Client: What stands out at this site on the target, a YfiR family protein from Pseudomonadota?

Consultant: An arginine on a loop between two helical stretches, offering both a positive charge and a long side chain to lie against. The structures and binding effects here are all computed, so they may be mistaken.

Client: The target sequence is: MRQVVLGIISFTRWPTTPVHLHLCVTGRPDYAAGLTDTLQAGSTVLDVQRVRFDDLALGIACDVVYLGTLANGERTRVRAALAGHPVLTIAEHDPSCTAGSMFCLTVESERVTFEINLDAVARSGVRVHPNVLNLARPPVTP

The starting design, an 80-residue minibinder, is: MLEELDLPGYTAAEFNRYPDGDLQVYLAARLSDGSTVKLYALASGGEISFMIQAERDTAEARREQRRQRREARRILRAAQ

Modelled complex:
């Protein structure tokens, strides 16, 4: 989990290029145990914090939001709080990747894969390099 | 800066020009078979890279093709 999240972050550029990013974990995550304290994505330091889904400062305080399990109304509130702010969003438990997050993780056995919501990416305010697809290796050749 | 264009036949046509000269392009279109094709492109440092997605269940398309073949055979037999 941690390696996939750090990989996605490494392909993302914010409008300001801070050395220091805030990774906010919200909702009820099942796979976020490795997202604690301080992490490093290349030369970028990430401070990890747990944040309530209804925190009004989400879009200002967070550069990355990792979404655990949320009810539909809670997801709508998070999306509204992030609107207009340059925030990278990564979700668990959104298999169709239609709930508004840019990246949606699937964890099966010992593998983590993701789907991308290109609508969300295009409107996020952050810049995602398409080489991020190199992280999504298929399990077997096409 | 995000610019939206109202282009016929597209469900999204969006451009974002960054101060450092990068250009981000997002296009989405619904095809005649009901599928959706999406393109996200980034032009940076003299290079262009992109992601393309197609959103349609190919099994549904195959079922429709089988229905059409059965109906065509039925019509052909009735004409003999």

How do they meet?

Consultant: The binder lays a beta sheet across the site. Its Tyr18, Asp20, Asp22 and Leu42 gather around that arginine, the target's Arg127. Other sheet residues face the target's helical stretches, Leu118 to Arg123 and Pro130 to Asn134.

Client: What happens on swapping the binder's tyrosine 26 to lysine, in strand 3?

Consultant: Predicted binding is much weaker. Tyr26 rests against the target's Leu118, Asp119 and Ala122 and hydrogen-bonds to Asp119. With lysine, no reliable binding arrangement emerges. Lysine could in principle pair with the aspartate, but that apparently cannot replace a broad ring. The starting design remains the parent sequence, the one we build on and compare against.

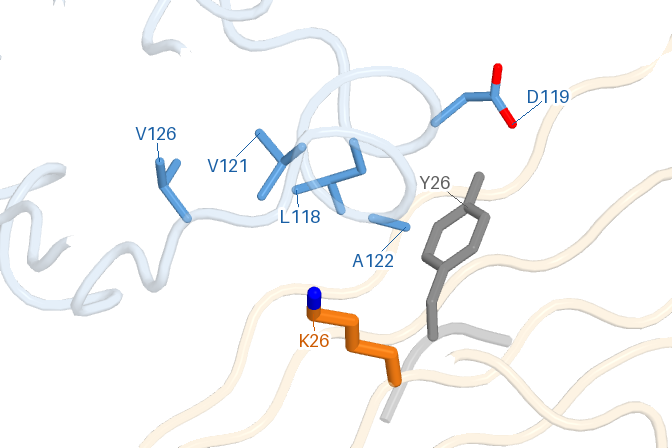
Tyrosine 26 to lysine near the target's Leu118, Asp119 and Ala122, with the old side chain gray, the new one orange and target residues blue. Here and below, any dashes link polar atoms that lie close in one sampled model; the text goes by what most predictions agree on, which may be fewer bonds.

Client: And glutamate 14 to leucine, in strand 2?

Consultant: That is a predicted gain, and it joins the parent sequence. Glu14 forms a salt bridge with the target's Arg123. Leucine lies against that arginine instead, while the binder's Glu4 takes over the charge pairing, so Arg123 plausibly benefits from both. The gain comes even though the binder's Tyr26 and Lys38 lose their polar links to the target's Asp119.

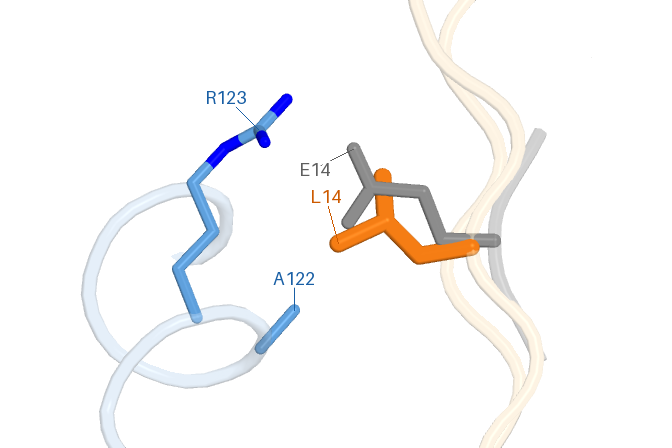
Glutamate 14 to leucine beside the target's Ala122 and Arg123.

Client: What about lysine 38 to tyrosine together with phenylalanine 50 to asparagine?

Consultant: A large predicted loss, so neither is kept. In the parent sequence, Lys38 on strand 4 only grazes the target's Leu118, and Phe50 on strand 5 grazes its Pro130. The candidate cannot be placed on the target with confidence. Such light contacts do not explain that. Losing phenylalanine might unsettle the binder's fold, but either swap could be responsible.

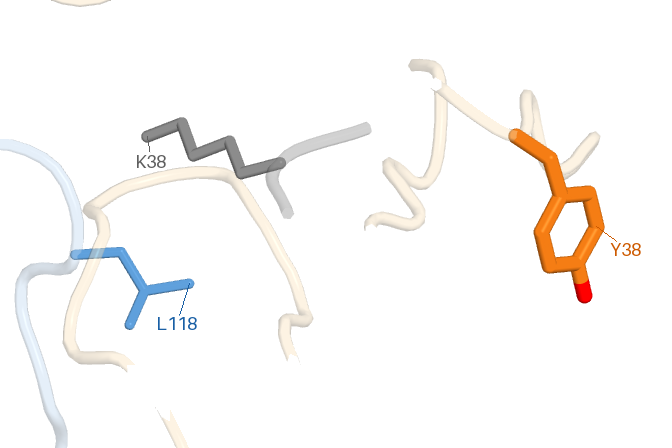
Lysine 38 to tyrosine near the target's Leu118, with the candidate laid onto the earlier pose.

Client: How does glutamine 24 to leucine fare with tyrosine 40 to isoleucine?

Consultant: Predicted binding is far weaker, and both are dropped. Gln24, on strand 3, hydrogen-bonds to the backbone of the target's Ala122. Tyr40, on strand 4, covers the target's Leu118, Val121, Ala122 and Pro130 and hydrogen-bonds to its Val128 backbone. Neither replacement side chain can make such bonds, and no convincing complex forms. Tyr40 has more to lose, though the pair cannot assign blame.

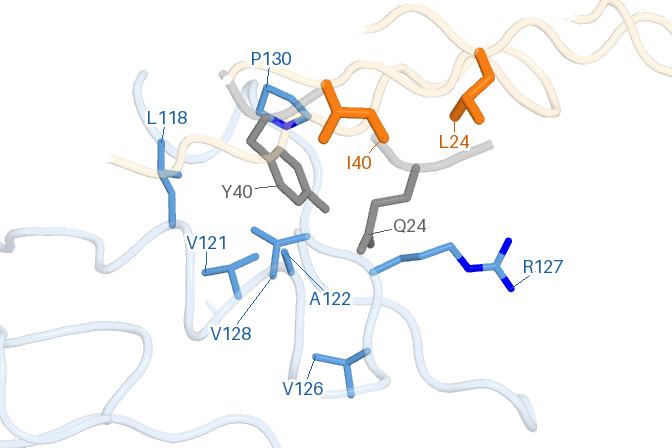
Glutamine 24 to leucine and tyrosine 40 to isoleucine, laid onto the earlier pose near the target's Leu118, Val121, Ala122 and Val128.

Client: And glutamine 24 to threonine alone?

Consultant: Predicted binding is stronger, so Thr24 enters the parent sequence. It gives up the bond to the target's Ala122 and just brushes Arg127, while the binder's Tyr40 eases off the target's Pro130. The contacts do not explain the gain, though threonine generally suits beta strands. Glutamine's hydrogen bond is evidently dispensable.

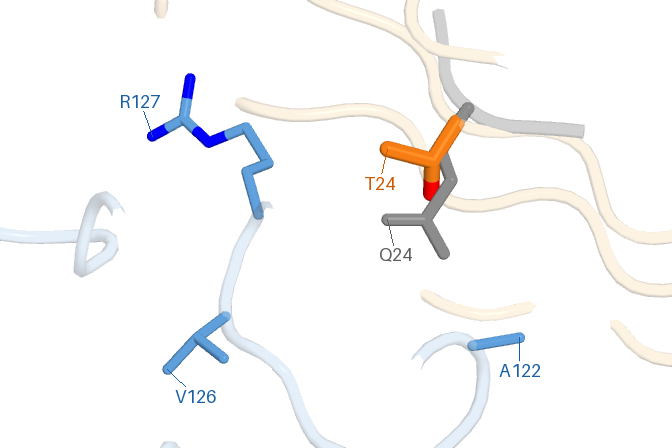
Glutamine 24 to threonine near the target's Ala122, Val126 and Arg127.

Client: What does leucine 2 to arginine do, in strand 1?

Consultant: Predicted binding is essentially unchanged. Leu2 hardly reaches the target's Ala122 and Arg123. Arginine rests on Arg123 and hydrogen-bonds to its backbone, and the binder's Asn16 gains a bond to the Ala122 backbone. Bringing two positive charges together may offset those additions. Leu2 stays.

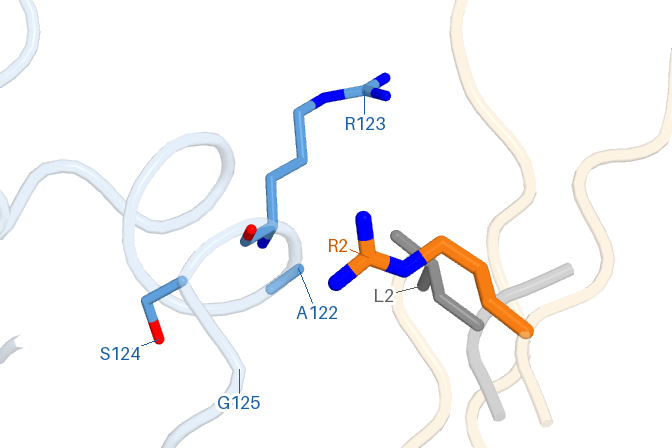
Leucine 2 to arginine near the target's Ala122, Arg123 and Ser124.

Client: How about tyrosine 26 to valine?

Consultant: The predicted loss is large, and tyrosine stays. Its contacts with the target's Leu118, Asp119 and Ala122 give way to an uncertain pose. Tyr26 has already lost its hydrogen bond in the parent sequence, so the valine and lysine results together suggest that the ring's coverage matters. Hydrophobic character alone seems insufficient.

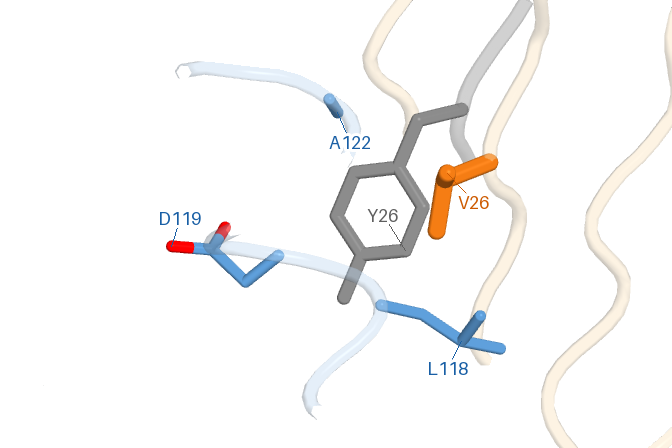
Tyrosine 26 to valine facing the target's Leu118, Asp119 and Ala122.

Client: What comes of lysine 38 to histidine plus serine 49 to asparagine?

Consultant: No real change in predicted binding, so the parent sequence stands. Histidine sits more fully against the target's Leu118 than lysine does. On strand 5, Ser49 touches the target's Pro130, and asparagine reaches His129 as well. The added contacts bring no net benefit, though one swap could mask the other.

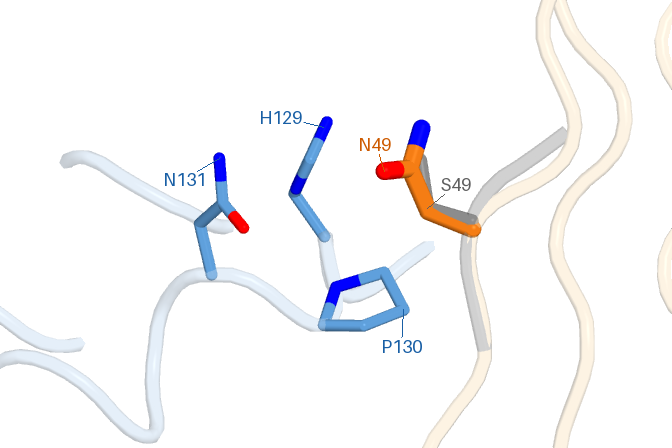
Serine 49 to asparagine beside the target's His129, Pro130 and Asn131.

Client: And alanine 72 to lysine, in the binder's helix?

Consultant: Predicted binding stays level, and the swap is not taken up. Ala72 has only a glancing contact with the target's Arg79, and lysine finds no consistent partner. This position probably lies too far from the main interface to matter much.

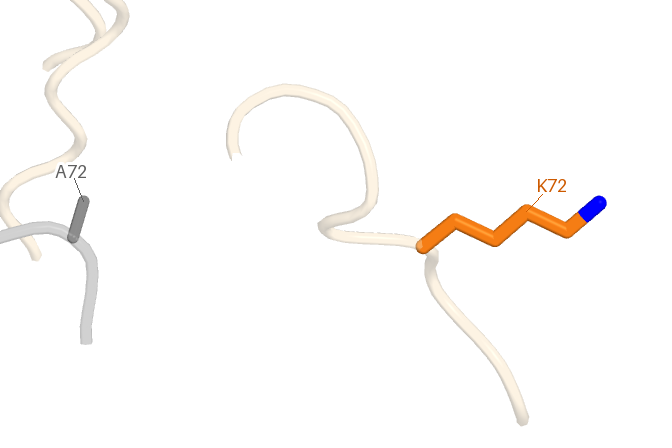
Alanine 72 to lysine, with the old binder laid onto the new pose and no target residue close enough to draw.

Client: What about serine 49 to tryptophan?

Consultant: Neither a predicted gain nor a loss, so serine remains. Tryptophan adds the target's His129 to the existing Pro130 contact. Accepting so large a ring without benefit suggests an open edge of the interface, with no pocket to fill.

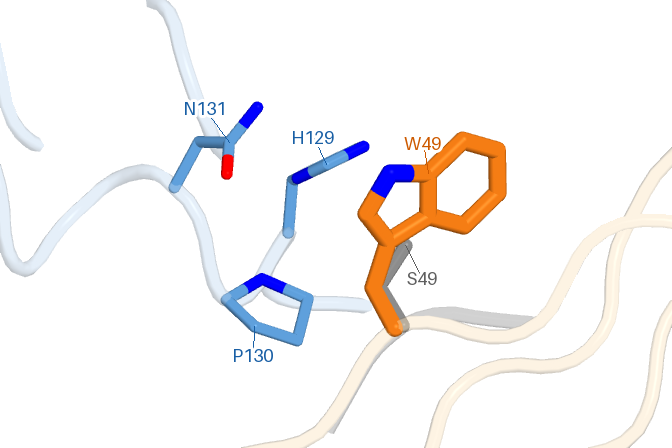
Serine 49 to tryptophan beside the target's His129, Pro130 and Asn131.

Client: Suppose leucine 2 to arginine comes with tyrosine 18 to phenylalanine?

Consultant: Predicted binding is about the same, and neither is adopted. Arg2 again meets the target's Arg123, and the binder's Asn16 again bonds to the target's Ala122 backbone. On strand 2, phenylalanine lies against the target's Arg127 just as tyrosine does, suggesting that this contact needs no hydroxyl.

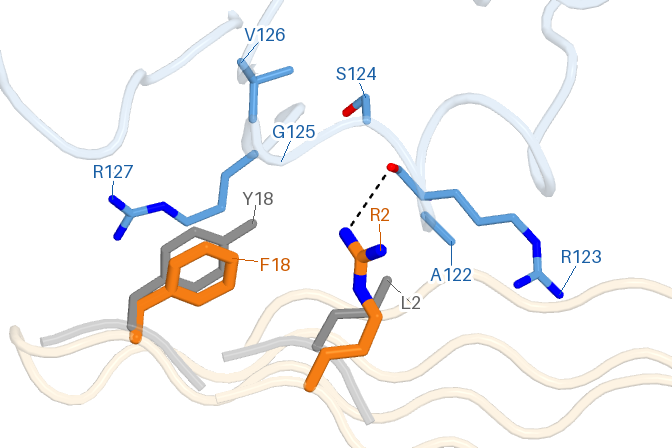
Leucine 2 to arginine and tyrosine 18 to phenylalanine near the target's Arg123, Gly125 and Arg127.

Client: And serine 49 to threonine?

Consultant: Predicted binding holds steady, as does the parent sequence. Threonine extends serine's contact from the target's Pro130 to His129, like asparagine and tryptophan. Reaching that histidine does not seem enough by itself.

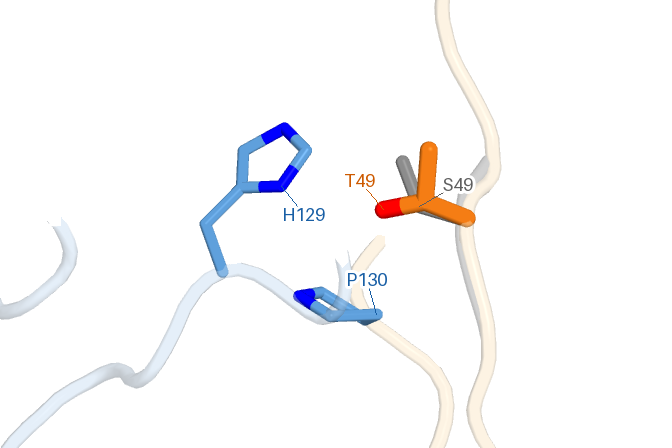
Serine 49 to threonine beside the target's His129 and Pro130.

Client: What about tyrosine 18 to phenylalanine with serine 49 to asparagine?

Consultant: Together they give a predicted gain, and both enter the parent sequence. Phe18 keeps the contact with the target's Arg127 and now also meets Gly125, while Asn49 spans its His129 and Pro130. A closer fit at both ends of that loop may be the reason. Each swap has appeared in a different pair without a gain, so neither earns the credit alone.

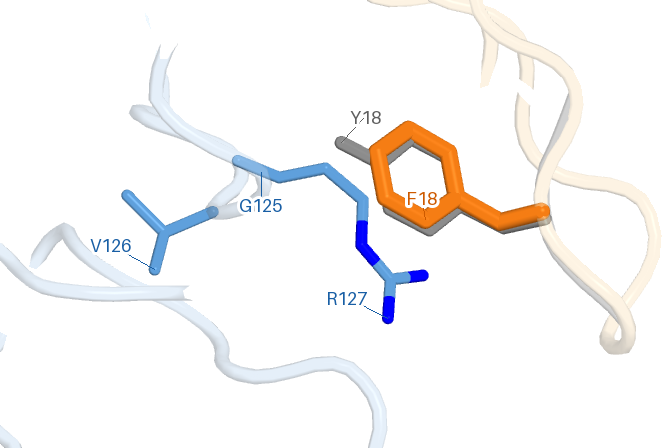
Tyrosine 18 to phenylalanine beside the target's Gly125, Val126 and Arg127.

Client: How do methionine 51 to tyrosine and glutamine 53 to phenylalanine do, both in strand 5?

Consultant: Predicted binding is stronger, and both are carried forward. Met51 touches the target's Leu118, Pro130 and Leu133, whereas tyrosine keeps just the two leucines. Gln53 lies against Leu118 and hydrogen-bonds to the target's Ile116 backbone, while phenylalanine only skims Leu118. Elsewhere, the binder's Phe18 gains the target's Val126, and Tyr40 draws away from Leu118 and Ala122. A flat ring may suit the leucine patch, but this pair cannot show which swap helps.

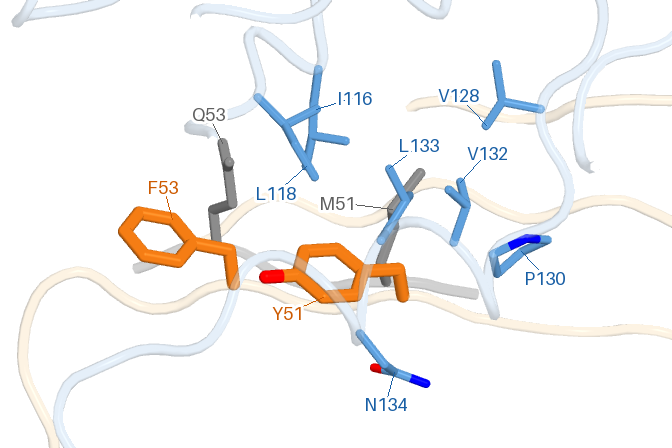
Methionine 51 to tyrosine and glutamine 53 to phenylalanine near the target's Ile116, Leu118, Pro130 and Leu133.

Client: What if we take tyrosine 51 to methionine, keeping Phe53?

Consultant: That brings a predicted loss, so Tyr51 stays. Methionine regains the target's Pro130 alongside both leucines. The binder's Tyr40, Ser44 and Phe53 also pick up contacts with the target's Leu118, Arg13 and Ile116, respectively. However, Phe18 loses the target's Gly125 and Val126, and Leu42 loses His129. This isolates a benefit of tyrosine when Phe53 is present, perhaps through how it seats the sheet against the loop.

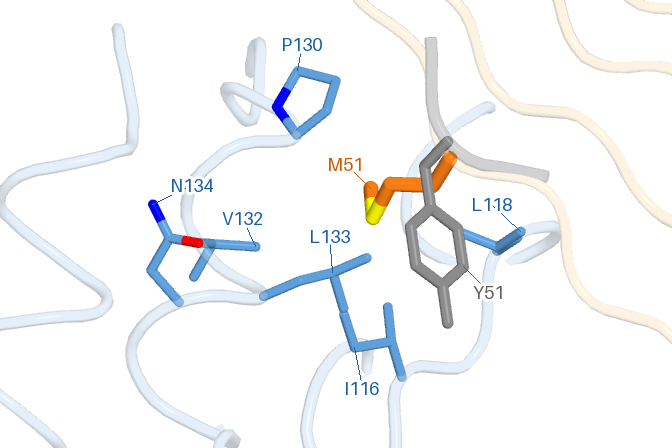
Tyrosine 51 to methionine near the target's Leu118, Pro130 and Leu133.

Client: And leucine 2 to arginine combined with tyrosine 51 to methionine?

Consultant: Predicted binding is weaker, and the parent sequence is retained. Arg2 and Asn16 make their familiar bonds to the target's backbone, Met51 reaches its Pro130, and Tyr40 recovers its Leu118 and Ala122. Yet Phe18 again comes off the target's Gly125 and Val126. This resembles methionine alone, with arginine apparently unable to compensate.

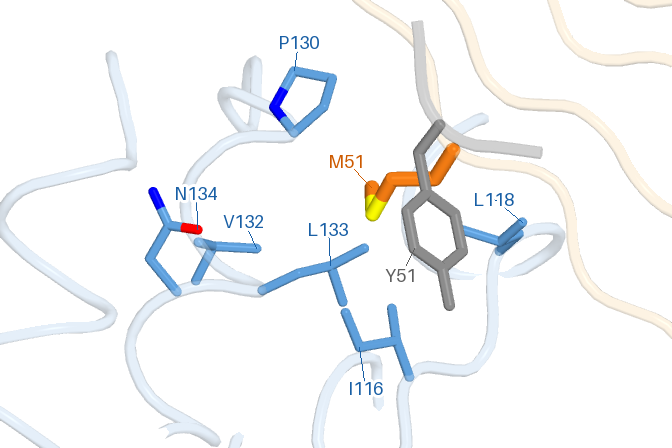
Tyrosine 51 to methionine, from the paired swap, near the target's Leu118, Pro130 and Leu133.

Client: What does lysine 38 to histidine do on its own?

Consultant: It causes a large predicted loss, so lysine is kept. Lys38 only grazes the target's Leu118, but histidine has no stable contact and the binder shifts. Its Leu2, Leu14 and Tyr40 gain contacts with the target's Arg123, Asp119 and Leu118, respectively. Meanwhile Phe18 leaves the target's Val126, Leu42 leaves His129, and Asp20 loses a salt bridge with the target's Arg13. Histidine is tolerated in the earlier pair, so its effect seems to depend on the surrounding sequence, possibly the new rings at 51 and 53.

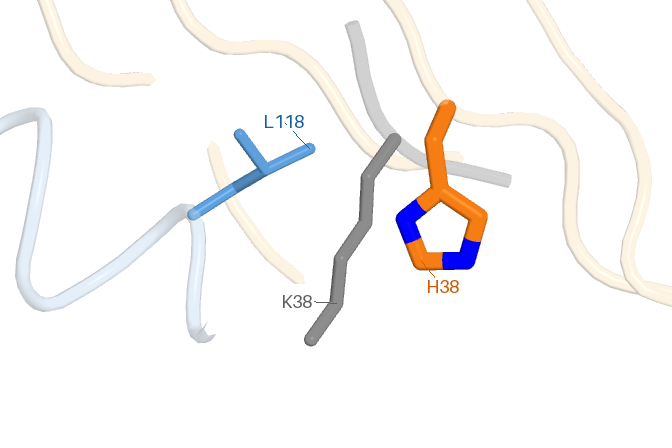
Lysine 38 to histidine near the target's Leu118.

Client: Which design comes out best overall?

Consultant: The one carrying Leu14, Phe18, Thr24, Asn49, Tyr51 and Phe53. Its predicted binding is much stronger than the starting design's, and its interface is modelled with confidence.

Its sequence is: MLEELDLPGYTAALFNRFPDGDLTVYLAARLSDGSTVKLYALASGGEINFYIFAERDTAEARREQRRQRREARRILRAAQ

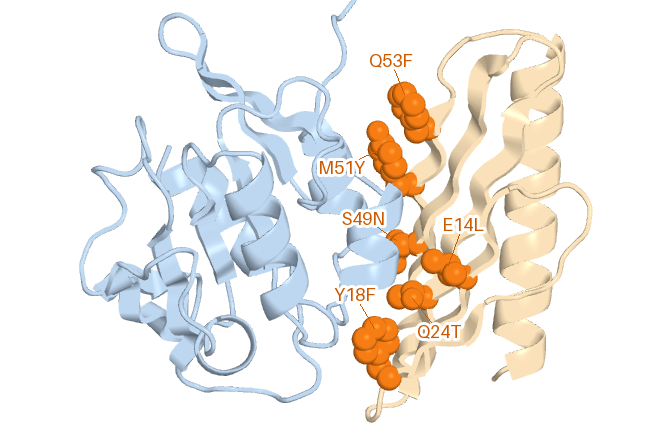
The final complex, with the target pale blue, the binder pale orange and side chains that differ from the start as orange spheres.

Client: So what does this target want from a binder?

Consultant: The predictions favor aromatic rings over its hydrophobic patches. That means Tyr26 on the target's Leu118, Asp119 and Ala122, Tyr51 on its Leu118 and Leu133, and Tyr40 on its Val121 and Pro130, with a hydroxyl for the Val128 backbone. Around the target's Arg127, the best design keeps acidic Asp20 and Asp22 beside nonpolar Phe18 and Leu42, although the aspartates and Leu42 are never varied. Leucine is favored at binder position 14, against the target's Arg123, and threonine at 24. Position 49 accepts varied side chains, with asparagine helping only in company.

The predictions argue against lysine or valine at 26, methionine at 51 beside Phe53, and histidine at 38 in the final setting. The paired swaps that remove Tyr40 or Phe50 are also best avoided. Extra contacts from positions 2 or 49 bring no predicted gain by themselves, so favor swaps that preserve the ring packing and the fit along the target's Arg127 loop.